User: The target is the phage gp6-like head-tail connector protein from Ruminococcus.

Target sequence: MLESLKNSLRISHNKLDSDIMSNVDACMEDLKRVGVFVPFDADDCSAILKKAIENYVKWQYDFNGKGEDFRKNYERLRDALSLNEDYTEGI

Starting antibody, numbered sequentially along each chain: VH: DVQLQQSGAELVRPGASVKLSCKASGYTFTKAYMHWVKQTPVHGLEWIGAIDPRNGGTAYSQKFKGKATKTADKSSSTAYMELRSLTSEDSAVYYCTIESLRYFALAYWGQGTLVTVSS VL: DIVMTQSPKSMSMSVGERVTLSCKASENFSKYLSWYQQKPEQSPKLLIYGASNRATGVPDRFTGSGSATDFTLTLSSVQAEDLADYYCGQAGKTPGTFGAGTKLELK

Structure prediction before any mutation:
């Protein structure tokens, strides 16, 4: 997870590692908030959950000045997942 | 109705291992985290760990790493916890319990399994 | 780890009295605080989630309140059936943690 996010953000150093993972954790909490059933470890996420996390993190960093586009993409993915029985809590 | 039926009481010798079970019903087993909690008079409620039944991913309290191993069987909707190298400190009541993300809380509890480690 | 400190360790009350139990967390988290009731020889039962929301079937004499690090459970009028141990806890952040409990006894 961390290394693929760093590659996607075009970051080659380690100075932001803890901040990136803090934003991953925040995304996981926001997904839980809307009833999306996520694994304990972000590395165990399915591809679509990893894509949601990527958009969330790029939003936080305003990647290429396109933060608003990443926010809209994240929110669309999150809301679609919350309505999909395959990705929601059953309790 | 959500129900967690735990295996019966265990009387075991020091150094042995025991495998506790928790059979779930009334919900889709793969759509909630299963947690385990230890209770003693001295320490009260102690969180042991949790399992994601979809992929078998686990989280453990540092205190219980190496002591407890959790597994889940999707086909029988049953979670298991094995306790190894038992000592008198492992004598306790052990609960399985389900986390609900709507509550961010342990919403449903099994009846508990008493484990007694006799010297 | 989020350390939960409960007070008092025990208290003795008469039926009809107002009771306030305290739970203090070692760091700010308001969203994940839960209260559990455990009657003698029974499993814990969820009373309050999200610091202030009553679980299904919990009488309205139970009120959770607080934020950040300071939380309370209030019984507006203690009943005989409220004899129990009360625990605060959280399981939303790994590792899950509980307070040591407060024992409520009736005089």

Reply: Every structure and outcome here is a model's prediction, untested by experiment.

User: What happens to binding if we go with heavy Y27Q?

Reply: It is predicted to weaken. Heavy Y27 rests against the target's last residue, I91, and with glutamine the model cannot place the antibody reliably. The ring probably gives that isoleucine a useful hydrophobic surface. We keep the starting design.

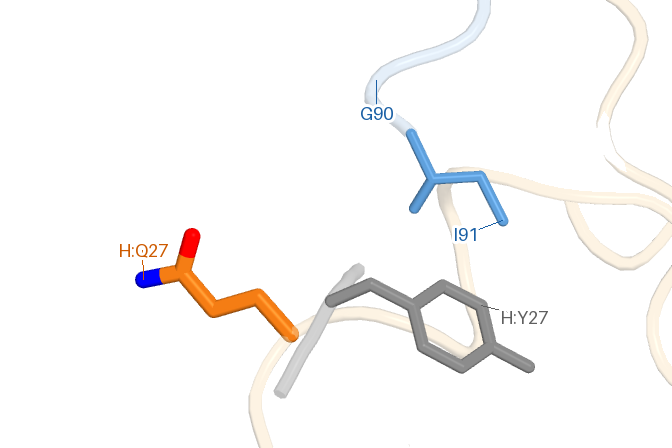
Heavy Y27Q near target G90 and I91, with the old side chain gray, the new one orange and target residues blue. Only one of the repeated predictions is pictured each time, with dashes for its possible hydrogen bonds; some don't hold up in repeat predictions, and the text doesn't count them.

User: Would heavy I51F be a step backward?

Reply: No, a predicted step forward, and it becomes the best design so far. Both side chains only graze target F40, so the contacts don't explain the gain.

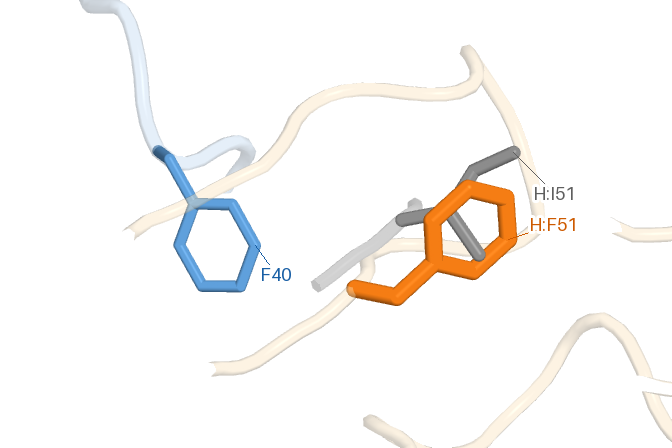
Heavy I51F beside target F40.

User: Describe the change in predicted affinity from heavy K31V.

Reply: It falls sharply. Heavy K31 hydrogen-bonds to the backbone of target E85 and pairs backbone to backbone with G90. Valine leaves the docking uncertain, perhaps because it is too short and nonpolar to hold this acidic tail. The lysine stays.

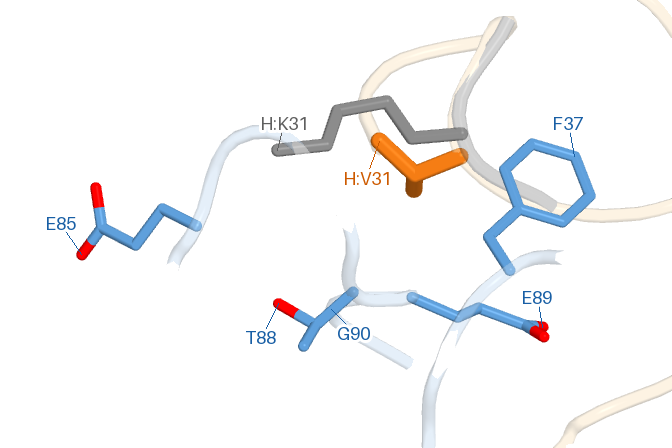
Heavy K31V with target E85, E89 and G90.

User: What happens with heavy K31M/T58I/L101E plus light Y32Q?

Reply: Predicted binding gets much weaker, with no dependable arrangement, so the set is dropped. Methionine lacks heavy K31's bonding amine, and glutamate puts a negative charge where heavy L101 meets target K32, F37 and E89. Heavy T58 only brushes target F40, and light Y32 has no consistent contact here. No single substitution can be blamed.

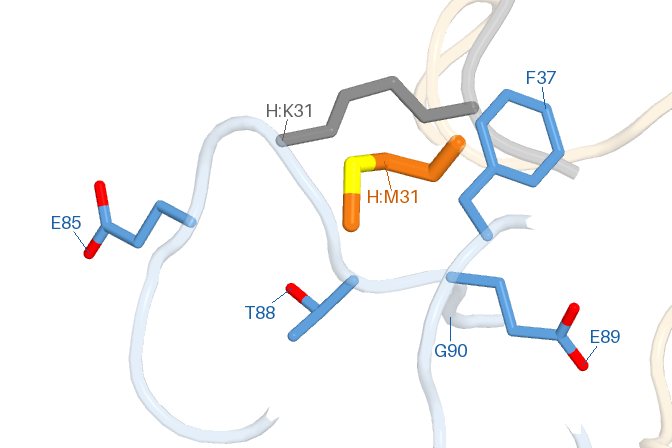
Heavy K31M with target E85, E89 and G90.

User: Would heavy D52I set the binder back?

Reply: Yes, predicted binding worsens greatly, and we discard it. Heavy D52 lies against target F40. Isoleucine might seem a natural partner for that ring, yet the model no longer settles on a complex.

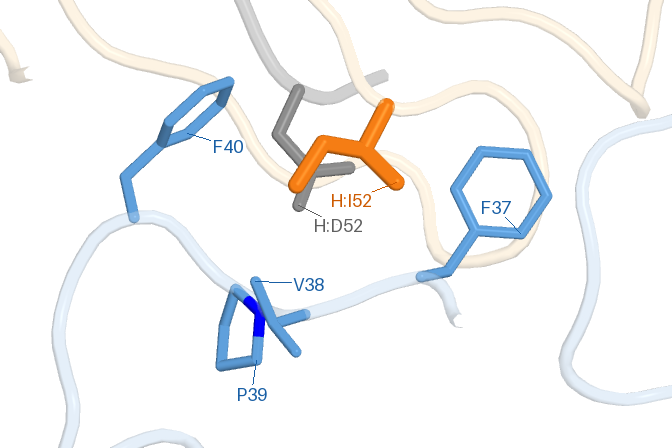
Heavy D52I beside target residues F37 through F40.

User: How does predicted affinity change with heavy D52K?

Reply: It drops steeply, again without a trustworthy structure. Since both a hydrophobic and a long positive replacement fare badly, the spot beside target F40 may need aspartate's compact, polar shape. Heavy D52 stays.

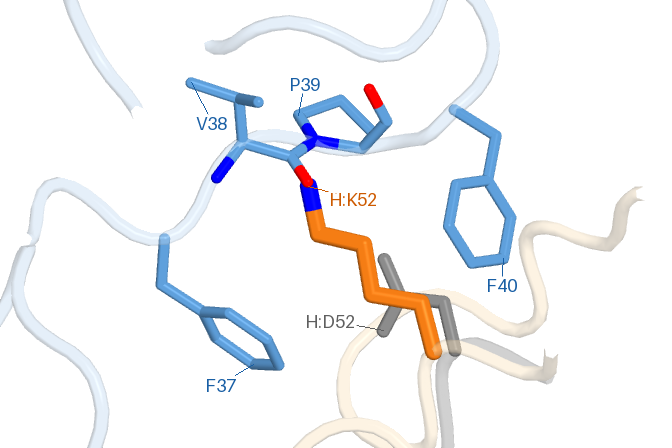
Heavy D52K, laid onto the earlier design's pose, beside target residues F37 through F40.

User: What happens to binding with heavy L101H?

Reply: It is predicted to improve greatly, making this the best design so far. Histidine keeps leucine's contacts with target K32 and F37 and the backbone hydrogen bond to E89, though it no longer presses against E89. Elsewhere, heavy Y33 gains a bond to the backbone of target F40, and heavy F104 reaches target E29. A compact, polar ring may suit this partly charged, partly aromatic site.

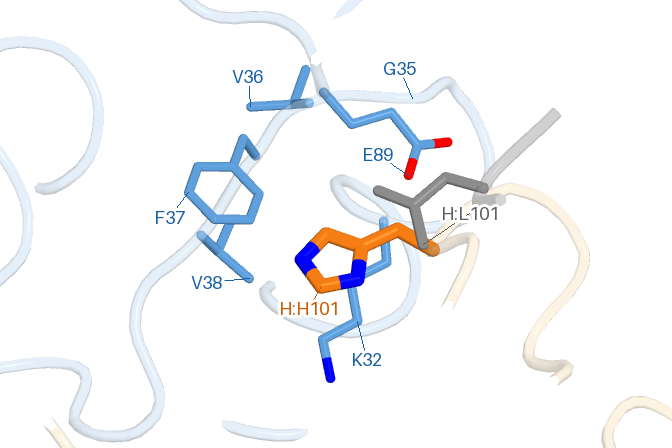
Heavy L101H among target K32, F37 and E89.

User: Would heavy N55F be a step backward?

Reply: No, in the predictions it is more like standing still. Phenylalanine sits against target P39 and D44, which asparagine only skims, and heavy D52 gains a bond to the backbone of target F40. The added contact brings no clear benefit, so it isn't adopted.

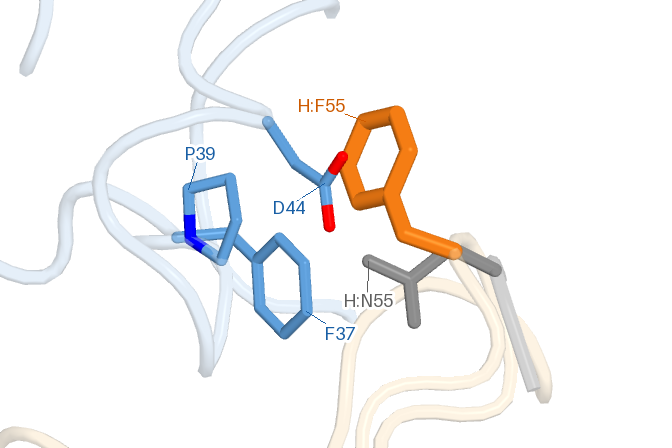
Heavy N55F near target P39 and D44.

User: Describe the effect of heavy Y33V on predicted affinity.

Reply: It falls a long way. Valine still touches target F37 and F40 but loses tyrosine's hydrogen bonds to the backbone of V38 and F40. Heavy F104 also loses target R33. Hydrophobic contact alone seems insufficient for this loop, so tyrosine stays.

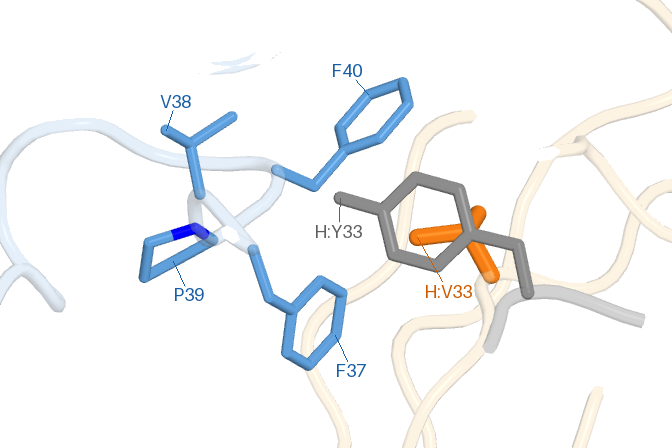
Heavy Y33V against target F37, V38 and F40.

User: What if we go with heavy F104N?

Reply: Modelled binding gets far weaker. The phenylalanine spans target E29, K32 and R33, whereas asparagine hardly reaches E29, and light Y32 loses its hydrogen bond to that glutamate. Though charged, these helix residues have long carbon stems that probably favor a broad ring. We keep heavy F104.

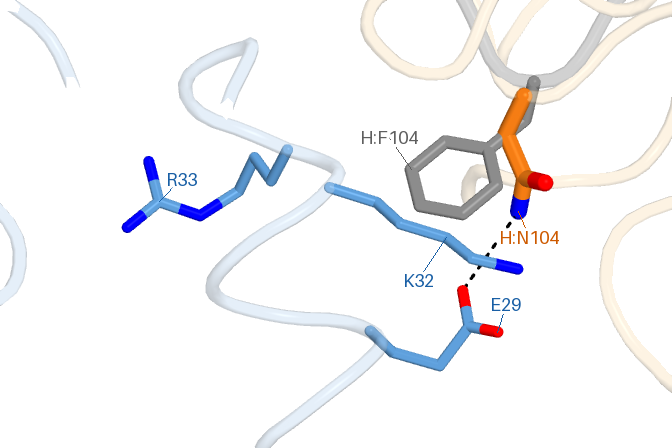
Heavy F104N facing target E29, K32 and R33.

User: Would heavy K31V be a setback now that heavy H101 is in place?

Reply: Yes, predicted binding again worsens greatly, and the placement becomes unreliable. Histidine evidently cannot make up for the lysine's hold on target E85, E89 and G90, so valine is rejected again.

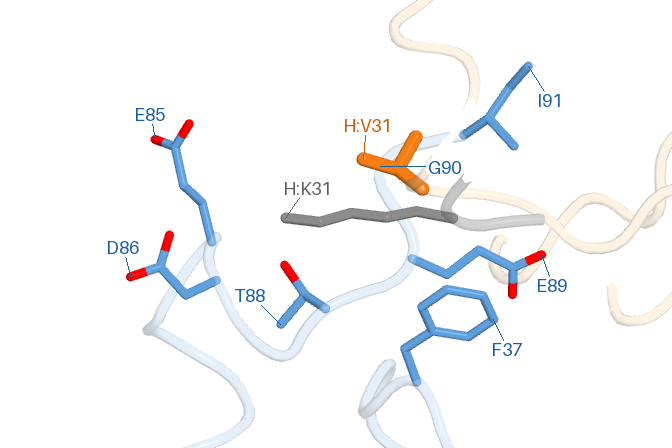
Heavy K31V along target residues E85 through I91.

User: How does predicted affinity respond to heavy Y27V/A32L/Y33R/R102K?

Reply: It plunges, no convincing complex emerges, and the set is discarded. It removes heavy Y27's ring from target I91 and heavy Y33's from the F37 loop, and enlarges heavy A32 near F37 and I91. It also replaces heavy R102, which contacts target K32, G35 and E89. The individual effects can't be separated.

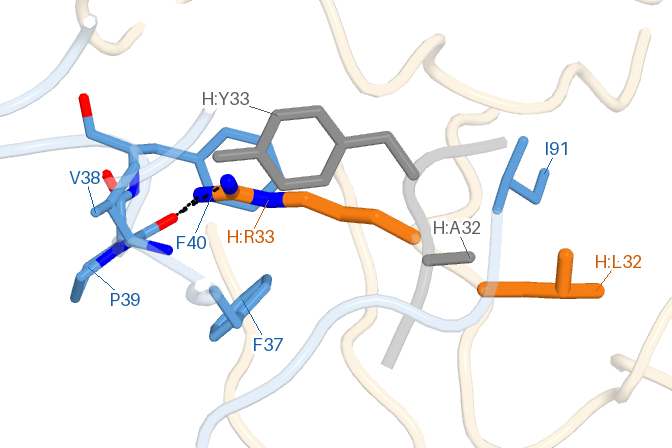
Heavy Y33R/A32L with target F37, V38, F40 and I91.

User: What happens to binding with heavy A32T?

Reply: It is predicted to weaken severely. Alanine just brushes target F37 and I91, while threonine hydrogen-bonds to target E89. However, heavy E99 now lies near that like-charged glutamate, and the backbone bonds from heavy T28 to target G90 and heavy Y33 to target F40 disappear. The new bond seems to come with a displaced tail, so alanine stays.

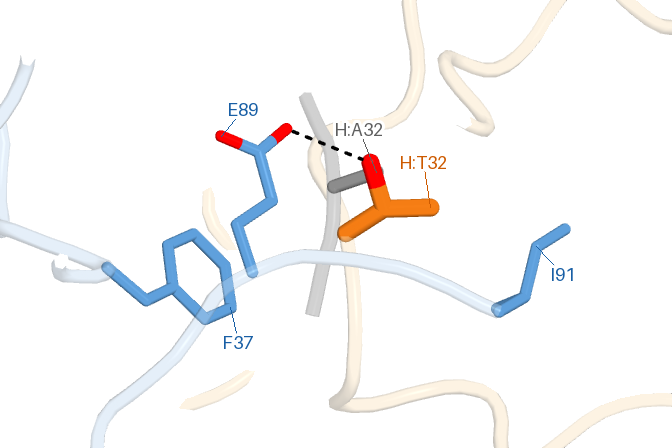
Heavy A32T near target F37, E89 and I91.

User: Would heavy H101W be a step backward?

Reply: Yes, a large one in the predictions. Tryptophan keeps histidine's contacts and also leans on target V36, V38 and E89, while heavy E99 gains a salt bridge with target K32. But heavy T28, K31 and R102 lose contacts with target G90, E89 and G35, respectively. The larger ring probably pushes its neighbors out of position. We keep histidine.

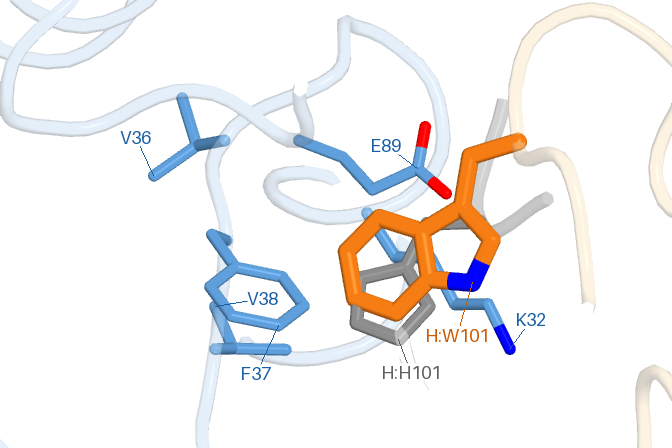
Heavy H101W among target K32, V36, F37, V38 and E89.

User: Describe the change in predicted affinity from heavy K31R/F51I/R54M/N55F.

Reply: It rises, and this becomes the best design so far. Heavy R31 keeps lysine's contacts, adds a bond to the backbone of target T88, and touches F37 and D86. Heavy M54 gives up the old arginine's contact with target F37, heavy F55 covers target P39 and D44, and heavy 51 returns to isoleucine, still grazing target F40. Arginine's broad, hydrogen-bonding tip plausibly suits the acidic tail, but the gain belongs to the whole set.

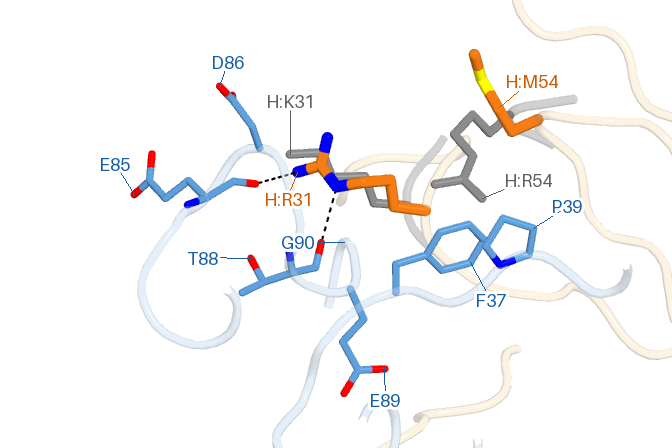
Heavy K31R/R54M with target F37, E85, D86, T88 and G90.

User: What happens with heavy T30I/A32P/F104K plus light Y32V?

Reply: Predicted binding gets much weaker. Heavy K104 forms a salt bridge with target E29 but gives up the ring's contacts with K32 and R33, and light V32 loses tyrosine's bond to E29. Heavy I30 only skims target F37, as threonine does. Heavy P32 touches target I91, while heavy T28 and R31 lose their backbone pairing with target G90. Any of these losses could matter, and the set is dropped.

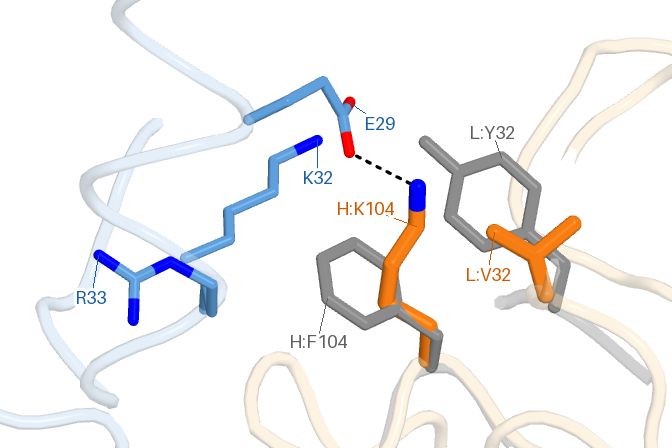
Heavy F104K and light Y32V facing target E29, K32 and R33.

User: Would heavy F55H be a step backward?

Reply: No, predicted binding holds about steady. Either ring lies against target P39 and D44, suggesting a tolerant position, and phenylalanine stays.

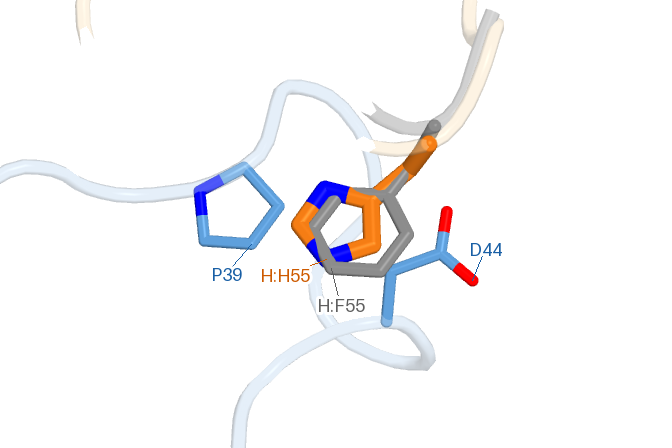
Heavy F55H near target P39 and D44.

User: Which design is best overall, and what does this target want?

Reply: The best carries heavy K31R/R54M/N55F/L101H. It is predicted to bind far better than the start, with a confidently modelled interface.

Its sequence: VH: DVQLQQSGAELVRPGASVKLSCKASGYTFTRAYMHWVKQTPVHGLEWIGAIDPMFGGTAYSQKFKGKATKTADKSSSTAYMELRSLTSEDSAVYYCTIESHRYFALAYWGQGTLVTVSS VL: DIVMTQSPKSMSMSVGERVTLSCKASENFSKYLSWYQQKPEQSPKLLIYGASNRATGVPDRFTGSGSATDFTLTLSSVQAEDLADYYCGQAGKTPGTFGAGTKLELK

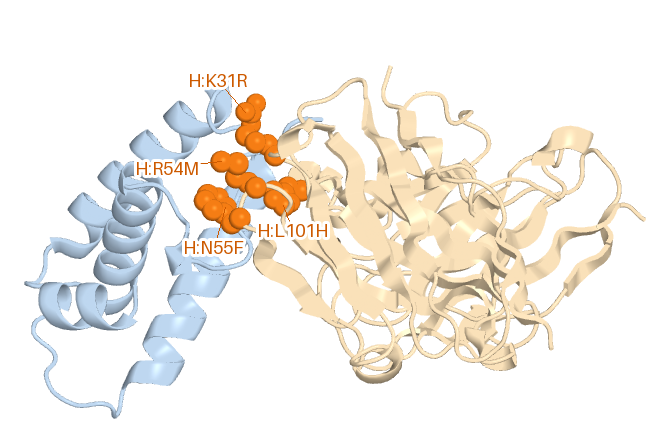
The final complex, with the target pale blue, the binder pale orange and side chains that differ from the start as orange spheres.

The predictions favor holding three parts of the target together. The tail, E85 to I91, suits a long, positive hydrogen-bond donor at heavy 31, tyrosine at heavy 27, a small alanine at heavy 32 and intact backbone pairing with G90. The F37 to F40 loop suits tyrosine at heavy 33 and aspartate at heavy 52, both bonding to its backbone. The helix face of E29, K32 and R33 suits phenylalanine at heavy 104, with light Y32 bonding to E29. Between these parts, histidine does best of the residues tried at heavy 101, while heavy 55 is permissive.

The predictions disfavor shrinking the aromatic residues at heavy 27, 33 and 104, putting valine at heavy 31, replacing heavy D52 with isoleucine or lysine, and adding bulk at heavy 32 or 101. New contacts tend not to pay when established backbone hydrogen bonds are lost with them.